Client: My target is methylmalonyl-CoA mutase from an Archaeoglobales archaeon, possibly just one domain: MKKKKIKVVIAIPGLDSHWRGAMVVVKQLQKRGMEVVYLGNRFPEEIVNACIEEDPDVLGLSFHSDSYRRLMPEIIRGIKDNNLSPVIVVGGSIPRRDYSLLKEIGVHEVFGPGTAFENISRRIIELLEL

My starting nanobody, numbered sequentially rather than by an antibody scheme, is: EVQLVESGGGLVQAGDSLRLSCTASGRTINPLVTAWFRQAPGKEREFVSVILWVRGKTDYADSVRGRFSISADSAKNTVYLQMNSLKPEDTAVYYCAVLLNPPGRNVRYAEDYDHWGQGTQVTVSS

In silico complex, binder last:
Amino acid sequence: MKKKKIKVVIAIPGLDSHWRGAMVVVKQLQKRGMEVVYLGNRFPEEIVNACIEEDPDVLGLSFHSDSYRRLMPEIIRGIKDNNLSPVIVVGGSIPRRDYSLLKEIGVHEVFGPGTAFENISRRIIELLEL
Amino acid sequence: EVQLVESGGGLVQAGDSLRLSCTASGRTINPLVTAWFRQAPGKEREFVSVILWVRGKTDYADSVRGRFSISADSAKNTVYLQMNSLKPEDTAVYYCAVLLNPPGRNVRYAEDYDHWGQGTQVTVSS
Repeated sequence: MKKKKIKVVIAIPGLDSHWRGAMVVVKQLQKRGMEVVYLGNRFPEEIVNACIEEDPDVLGLSFHSDSYRRLMPEIIRGIKDNNLSPVIVVGGSIPRRDYSLLKEIGVHEVFGPGTAFENISRRIIELLEL
Repeated sequence: EVQLVESGGGLVQAGDSLRLSCTASGRTINPLVTAWFRQAPGKEREFVSVILWVRGKTDYADSVRGRFSISADSAKNTVYLQMNSLKPEDTAVYYCAVLLNPPGRNVRYAEDYDHWGQGTQVTVSS
């Protein structure tokens, strides 16, 4: 019998103070039966270390600045170098012009502002199934 | 640019085994799904096997189930296809393909895949 419960690590990379939207997502995913490890603000190395410890199915990252350009490559490289392959989703204040860039470097989905929580959880489940 | 390179093909006898490798090179890629397809002369490209990277969930075409095994190594950006109990009917060019951002649809459809390797020939003689 394979693991049934989806495990999610959620972080706000760097020193971003916009944690409240991330906490709403955490609570909604928990309501749907997911195991959620919320890290709050963490630097890339700390996020990678948490993923090593937790071996999550999903890594969710919330950005409210343009720091994703610098931080995402670091995080993804660290994840892959440690033989991890979670689904990587990002949300927050990301201009549409950067969606394709993020997907090109290894992000599997970008959630725009105003995405309903039902759609976030549904998309996460879709990305975990064949 | 993403490049996929298959290796490990060759000429073998019926009943033998081969292990194919599909290695992604170039810039950072993080595929969600990697699959093997094959194409025999005069036939359409057909699904062989698929792996979902995040959980290692796999699926196989009925014609190879129980004989072939797919696996992945994230640090090497490599997917393997272990092919046991090979039959002449397995003779084909084998291709790997990746989905970077899947549409949430059937992973057995070749048309849905984003990038393809150039293929490696497997020939199984009786």

Consultant: All structures and binding changes discussed here are computed predictions, not laboratory measurements.

Client: Binder T28 lightly brushes target K80, E104 and I105, and binder N101 grazes target R123. Is T28L with N101W likely to strengthen binding?

Consultant: No, it probably weakens it greatly. No reliable complex is predicted. Tryptophan may be too bulky there, though its effect can't be separated from the leucine's.

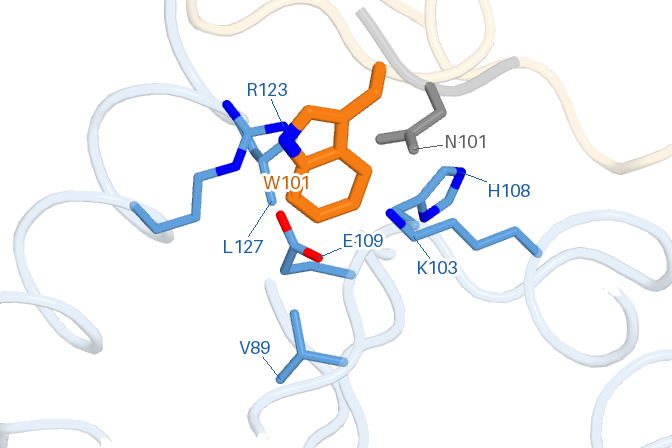
N101W is overlaid on the baseline pose near target K103, H108 and R123, with the old side chain gray, the new one orange and target residues blue. Throughout, dashed lines are the polar contacts of just the one model drawn; the text goes by what most predictions agree on, which may be fewer bonds.

Client: Is the T28I, V54A, P102A, A110P mutant expected to keep, gain or lose binding? Besides T28's light contacts, binder V54 rests against target D57, P86, V87 and L128, and binder P102 against target L127. Binder A110 has no stable partner.

Consultant: Likely to gain binding, so this becomes the baseline. I28 meets target P73, while A54 keeps only faint contacts and A102 and P110 have no steady ones. Binder N30, N101 and P103 gain packing against target I76, H108 and L127, respectively. The loops may settle better, but no single change can take credit.

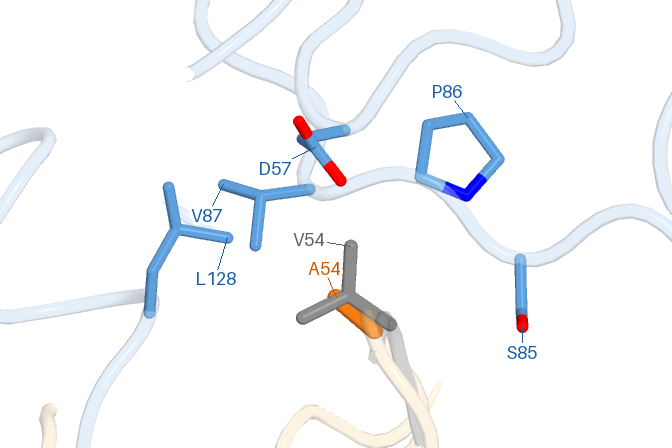
V54A is shown beside target D57, P86, V87 and L128.

Client: Would I regret ordering I28V, I29W, A54Y and K57F, binding-wise? Binder I28 touches target P73, I29's backbone bonds to target K80, A54 skims the patch around target P86, and K57 lies against target L130.

Consultant: Probably; predicted binding gets much worse, with no convincing docked arrangement. Three new aromatic side chains may crowd the interface.

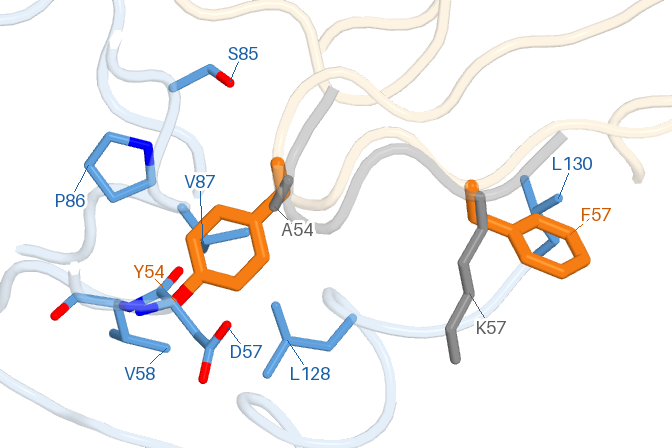
A54Y and K57F are overlaid on the baseline pose near target D57, P86 and L130.

Client: Binder N30 touches target I76 and hydrogen-bonds with target G106 and H108. Binder N101 leans on target K103 and H108. Quick sanity check on N30I with N101Q: gain, loss, or wash?

Consultant: A large predicted loss. I30 packs against target I79, S85 and H108 but cannot make asparagine's side-chain bond to target G106. Q101 keeps only target K103, and binder A75 and P103 lose their links to target K80 and L127. Those losses may outweigh the new packing in this combination.

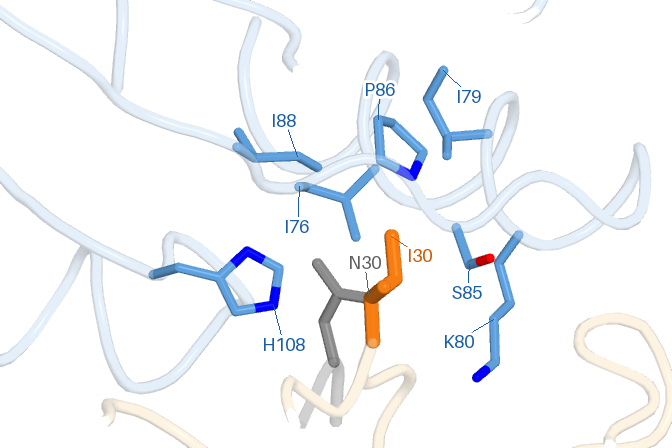
N30I is shown among target I76, I79, S85 and H108.

Client: Would the binder be predicted to bind better or worse after I28M, N30G, R55H and D59E? Binder I28 and N30 sit as before, binder R55 forms a salt bridge with target D57 and bonds to target K4's backbone, and binder D59 grazes target L130.

Consultant: Much worse, by prediction, and the binder has no dependable placement. Histidine is shorter than arginine and mostly uncharged, so it plausibly loses the salt bridge, while glycine may loosen CDR1.

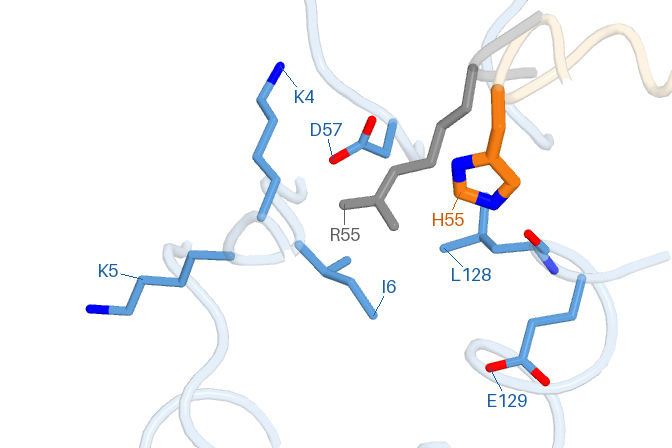
R55H is overlaid on the baseline pose near target K4, K5 and D57.

Client: Binder R27 forms a salt bridge with target E104, I28 touches target P73, and A54 skims target P86. Are R27I, I28F and A54P likely to strengthen binding?

Consultant: No, they probably weaken it sharply. No trustworthy complex is predicted. Isoleucine cannot pair with the glutamate's charge, and proline may distort CDR2.

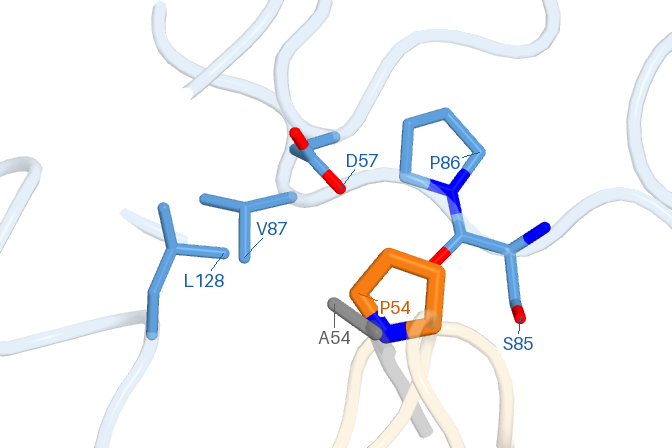
A54P is overlaid on the baseline pose near target S85, P86 and V87.

Client: Is P31Y with W53H and N101Y expected to keep, gain or lose binding? Binder P31 grazes target H108, W53 has packing and a backbone bond with target S85, and N101 touches target K103 and H108.

Consultant: Likely to lose a great deal. The modelled placement is too uncertain to assign contacts. Losing proline's rigidity or tryptophan's broad surface could contribute.

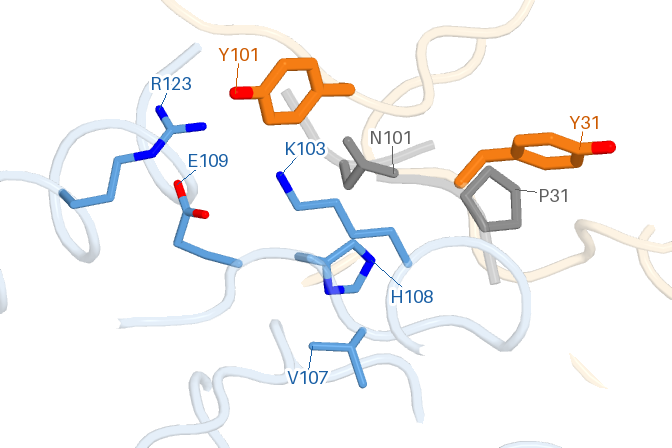
N101Y and P31Y are shown near target K103, H108 and E109.

Client: Binder K57 rests on target L130, and N101 on target K103 and H108. Is K57T with N101Q something I'd regret ordering?

Consultant: Probably; predicted binding falls steeply, without a credible bound structure. Threonine may be too short to replace lysine's packing.

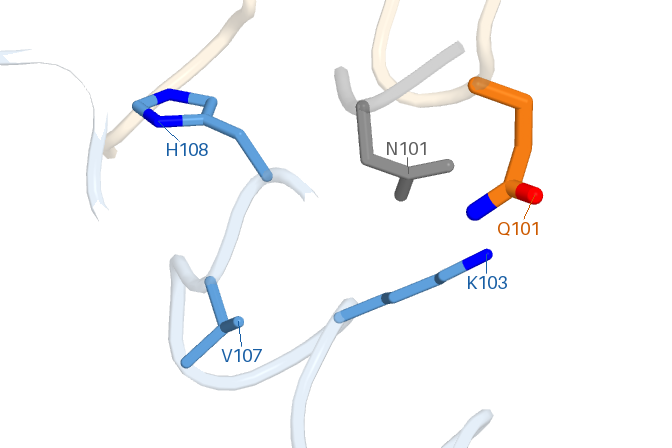
N101Q is overlaid on the baseline pose near target K103, V107 and H108.

Client: Binder N30 still contacts target I76, G106 and H108, and binder K57 still meets target L130. N30I with K57T: gain, loss, or wash?

Consultant: A large predicted loss, with no reliable complex. This mutant and the previous one share K57T, which casts suspicion on it, although neither isolates it.

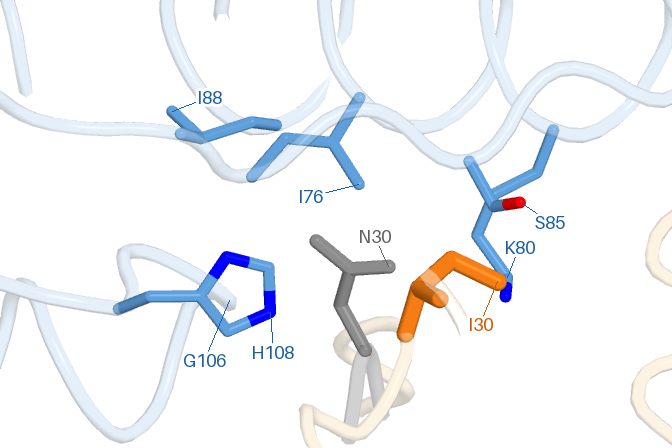
N30I is overlaid on the baseline pose near target I76, G106 and H108.

Client: Binder L52 touches target L128, E129 and L130, binder W53 meets target S85, and binder N101 meets target K103 and H108. Would predicted binding be better or worse after L52A, W53M and N101Q?

Consultant: Worse, according to the prediction. A52 keeps only target L130, and M53 only the backbone bond to target S85. Binder P103 also leaves target L127. Q101 adds a bond to target V107's backbone, but the lost packing may cost more.

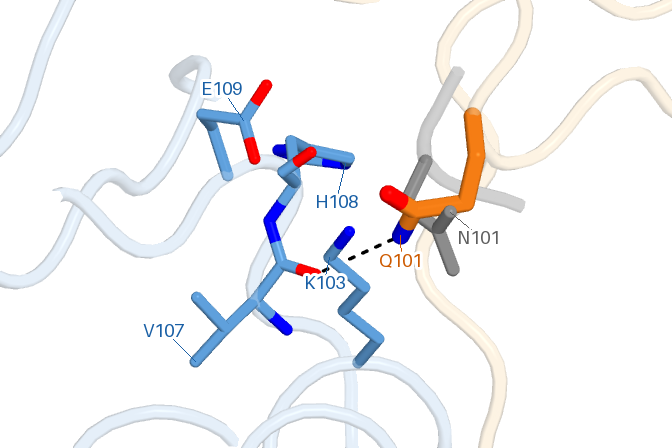
N101Q is shown near target K103, V107 and H108.

Client: Are N30I, T34S and D114H likely to strengthen binding? Binder N30 contacts target I76, G106 and H108, while binder T34 and D114 have no steady partners.

Consultant: Yes, predicted binding improves, making this the baseline. I30 nestles against target I76, I79, K80, S85 and H108, keeping its backbone bond to H108. Binder I28 gains target K80 and R55 gains target I6, though binder V50 and K57 leave target L130. Isoleucine plausibly suits this partly hydrophobic patch. Yet it appears in two losing mutants, so context seems to matter, and contacts don't explain any role for S34 or H114, which stay off the target.

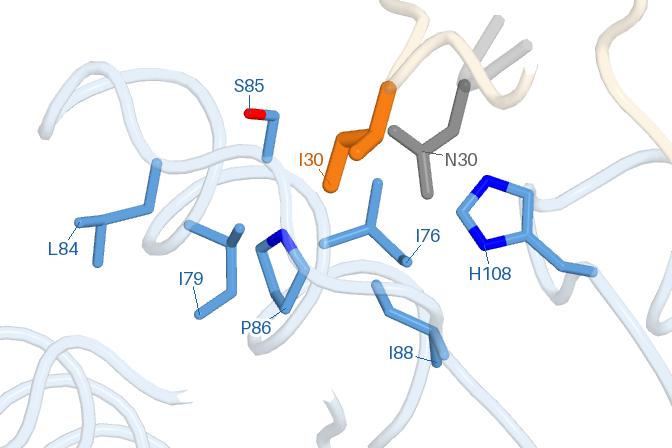
N30I is shown among target I76, I79, S85 and H108.

Client: On that baseline, binder R27 bonds to target E104's backbone, L32 touches target H108, and A102 grazes target H108, E109, R123 and L127. Are R27K, L32N and A102Y expected to keep, gain or lose binding?

Consultant: Likely to lose it heavily, with no convincing complex predicted. Asparagine gives up hydrophobic surface, and tyrosine may not fit.

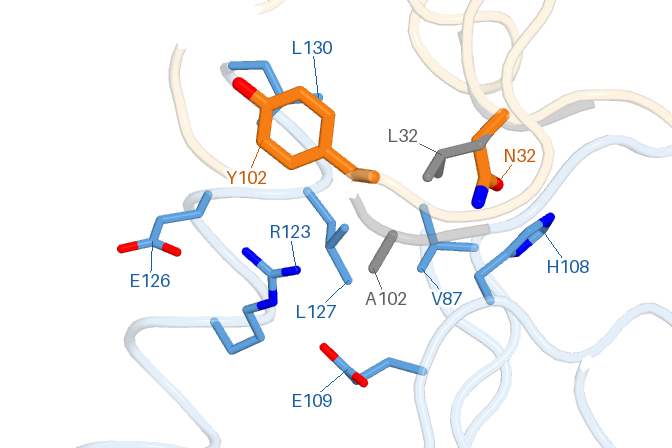
L32N and A102Y are overlaid on the baseline pose near target H108, R123 and L127.

Client: Would I regret ordering N101Q with D112Q? Binder N101 touches target K103 and bonds to target V107's backbone; binder D112 has no lasting contact.

Consultant: Probably; predicted binding gets worse. Q101 keeps both interactions and Q112 stays off the target, while binder V107 loses target L130. Removing the aspartate might shift CDR3 indirectly.

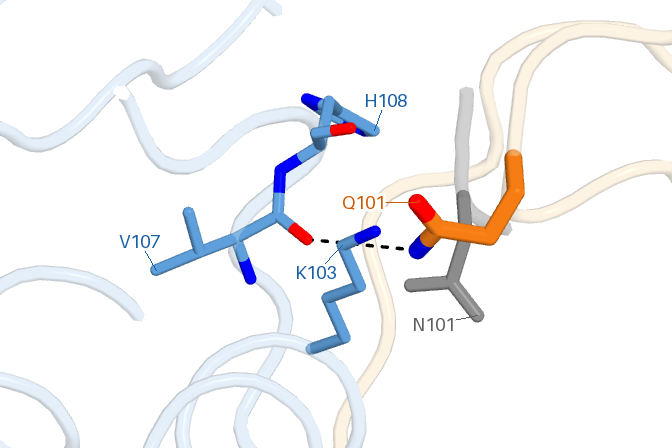
N101Q is shown beside target K103, V107 and H108.

Client: Binder R27 and I29 hydrogen-bond with target E104 and K80, respectively, and binder K57 now rests on target E129. Quick check on R27Y, I29P and K57R: gain, loss, or wash?

Consultant: A large predicted loss. Y27 engages target I105, P29 touches target G106, and R57 finds no stable partner. Position 29's backbone bond disappears and binder I30 loses target I79, suggesting that proline reshapes CDR1.

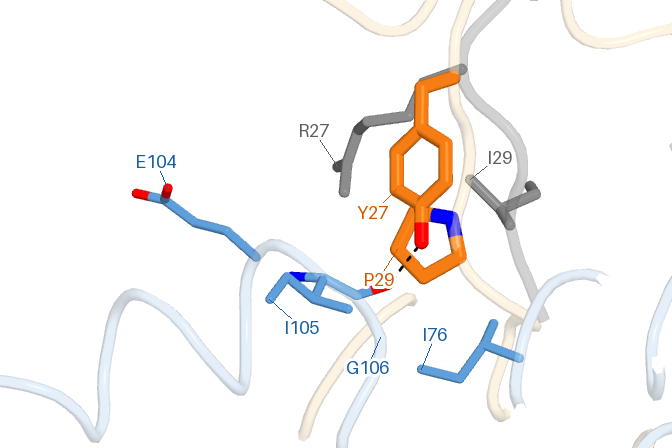
R27Y and I29P are shown near target E104, I105 and G106.

Client: Would predicted binding be better or worse after I30F, A54S and G104P? Binder I30 occupies the patch around target I76 and I79, binder A54 touches target P86, and binder G104 has no steady contact.

Consultant: Much worse, the prediction says. F30 reaches target P86, I88 and G106 but loses I76. S54 bonds to target D57's backbone, and P104 stays off the target. Binder R27 and R55 lose target E104 and I6, respectively, so the bulky ring may displace the loops.

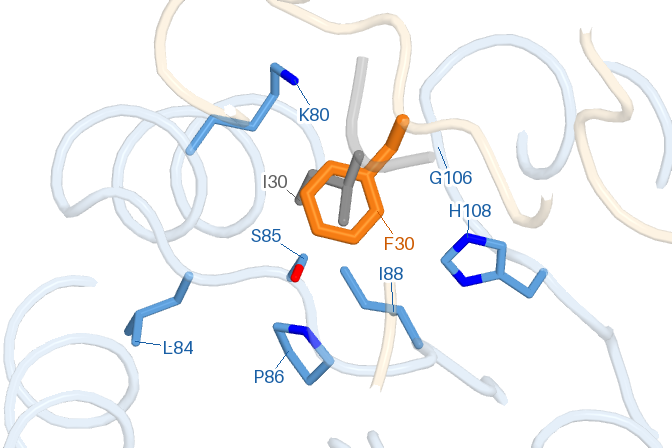
I30F is shown among target S85, P86, I88 and H108.

Client: Binder N101 still meets target K103 and V107, and binder N106 has no stable partner. Is N101Q with N106S likely to strengthen binding?

Consultant: Yes, a gain is predicted, and both changes are kept. Q101 packs against target K103 and bonds to the backbones of both target K103 and V107, while S106 makes no steady contact. Glutamine's extra reach may help, but it also appears in losing mutants, so it can't take sole credit.

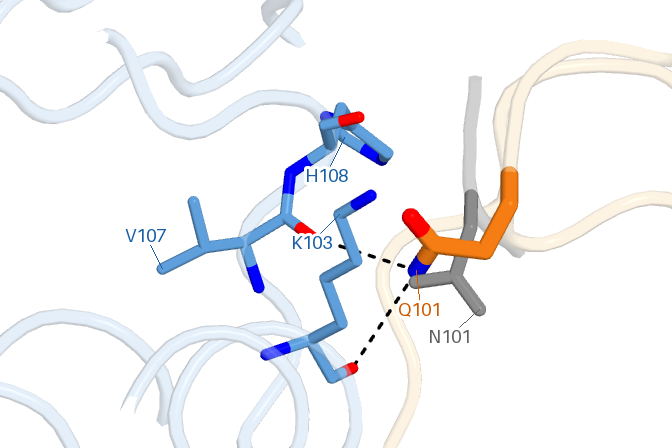
N101Q is shown next to target K103, V107 and H108.

Client: Which design is best overall?

Consultant: That one, predicted to bind far better than the start. It carries T28I, N30I, T34S, V54A, N101Q, P102A, N106S, A110P and D114H. Its sequence is: EVQLVESGGGLVQAGDSLRLSCTASGRIIIPLVSAWFRQAPGKEREFVSVILWARGKTDYADSVRGRFSISADSAKNTVYLQMNSLKPEDTAVYYCAVLLQAPGRSVRYPEDYHHWGQGTQVTVSS

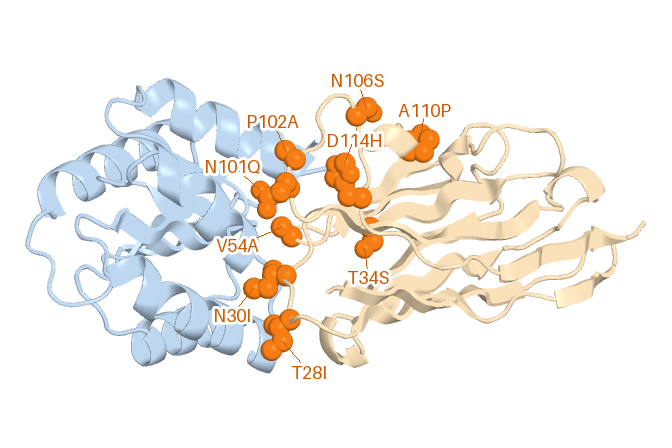
The final complex shows the target in pale blue, the binder in pale orange and the changed side chains as orange spheres.

Client: What does this target want from a binder?

Consultant: In CDR1, the predictions favor aliphatic side chains: I28 against target K80, I30 against target I76 and I79, and L32 against target H108 and L130. In CDR2, they favor substantial hydrophobic residues at 52 and 53, a small alanine at 54, arginine at 55 pairing with target D57, and lysine at 57.

Long polar side chains at binder 27 and 101 reach the target's backbone. Binder P103 and V107 cover target L130, and framework S74 and N77 hydrogen-bond with target N83 and K80.

The predictions disfavor mutants that add phenylalanine, tyrosine or tryptophan at the interface, put proline at binder 29 or 54, or replace binder R27, R55 or K57. These lessons all come from combined changes, and N30I and N101Q show how much an outcome can depend on the rest of the sequence.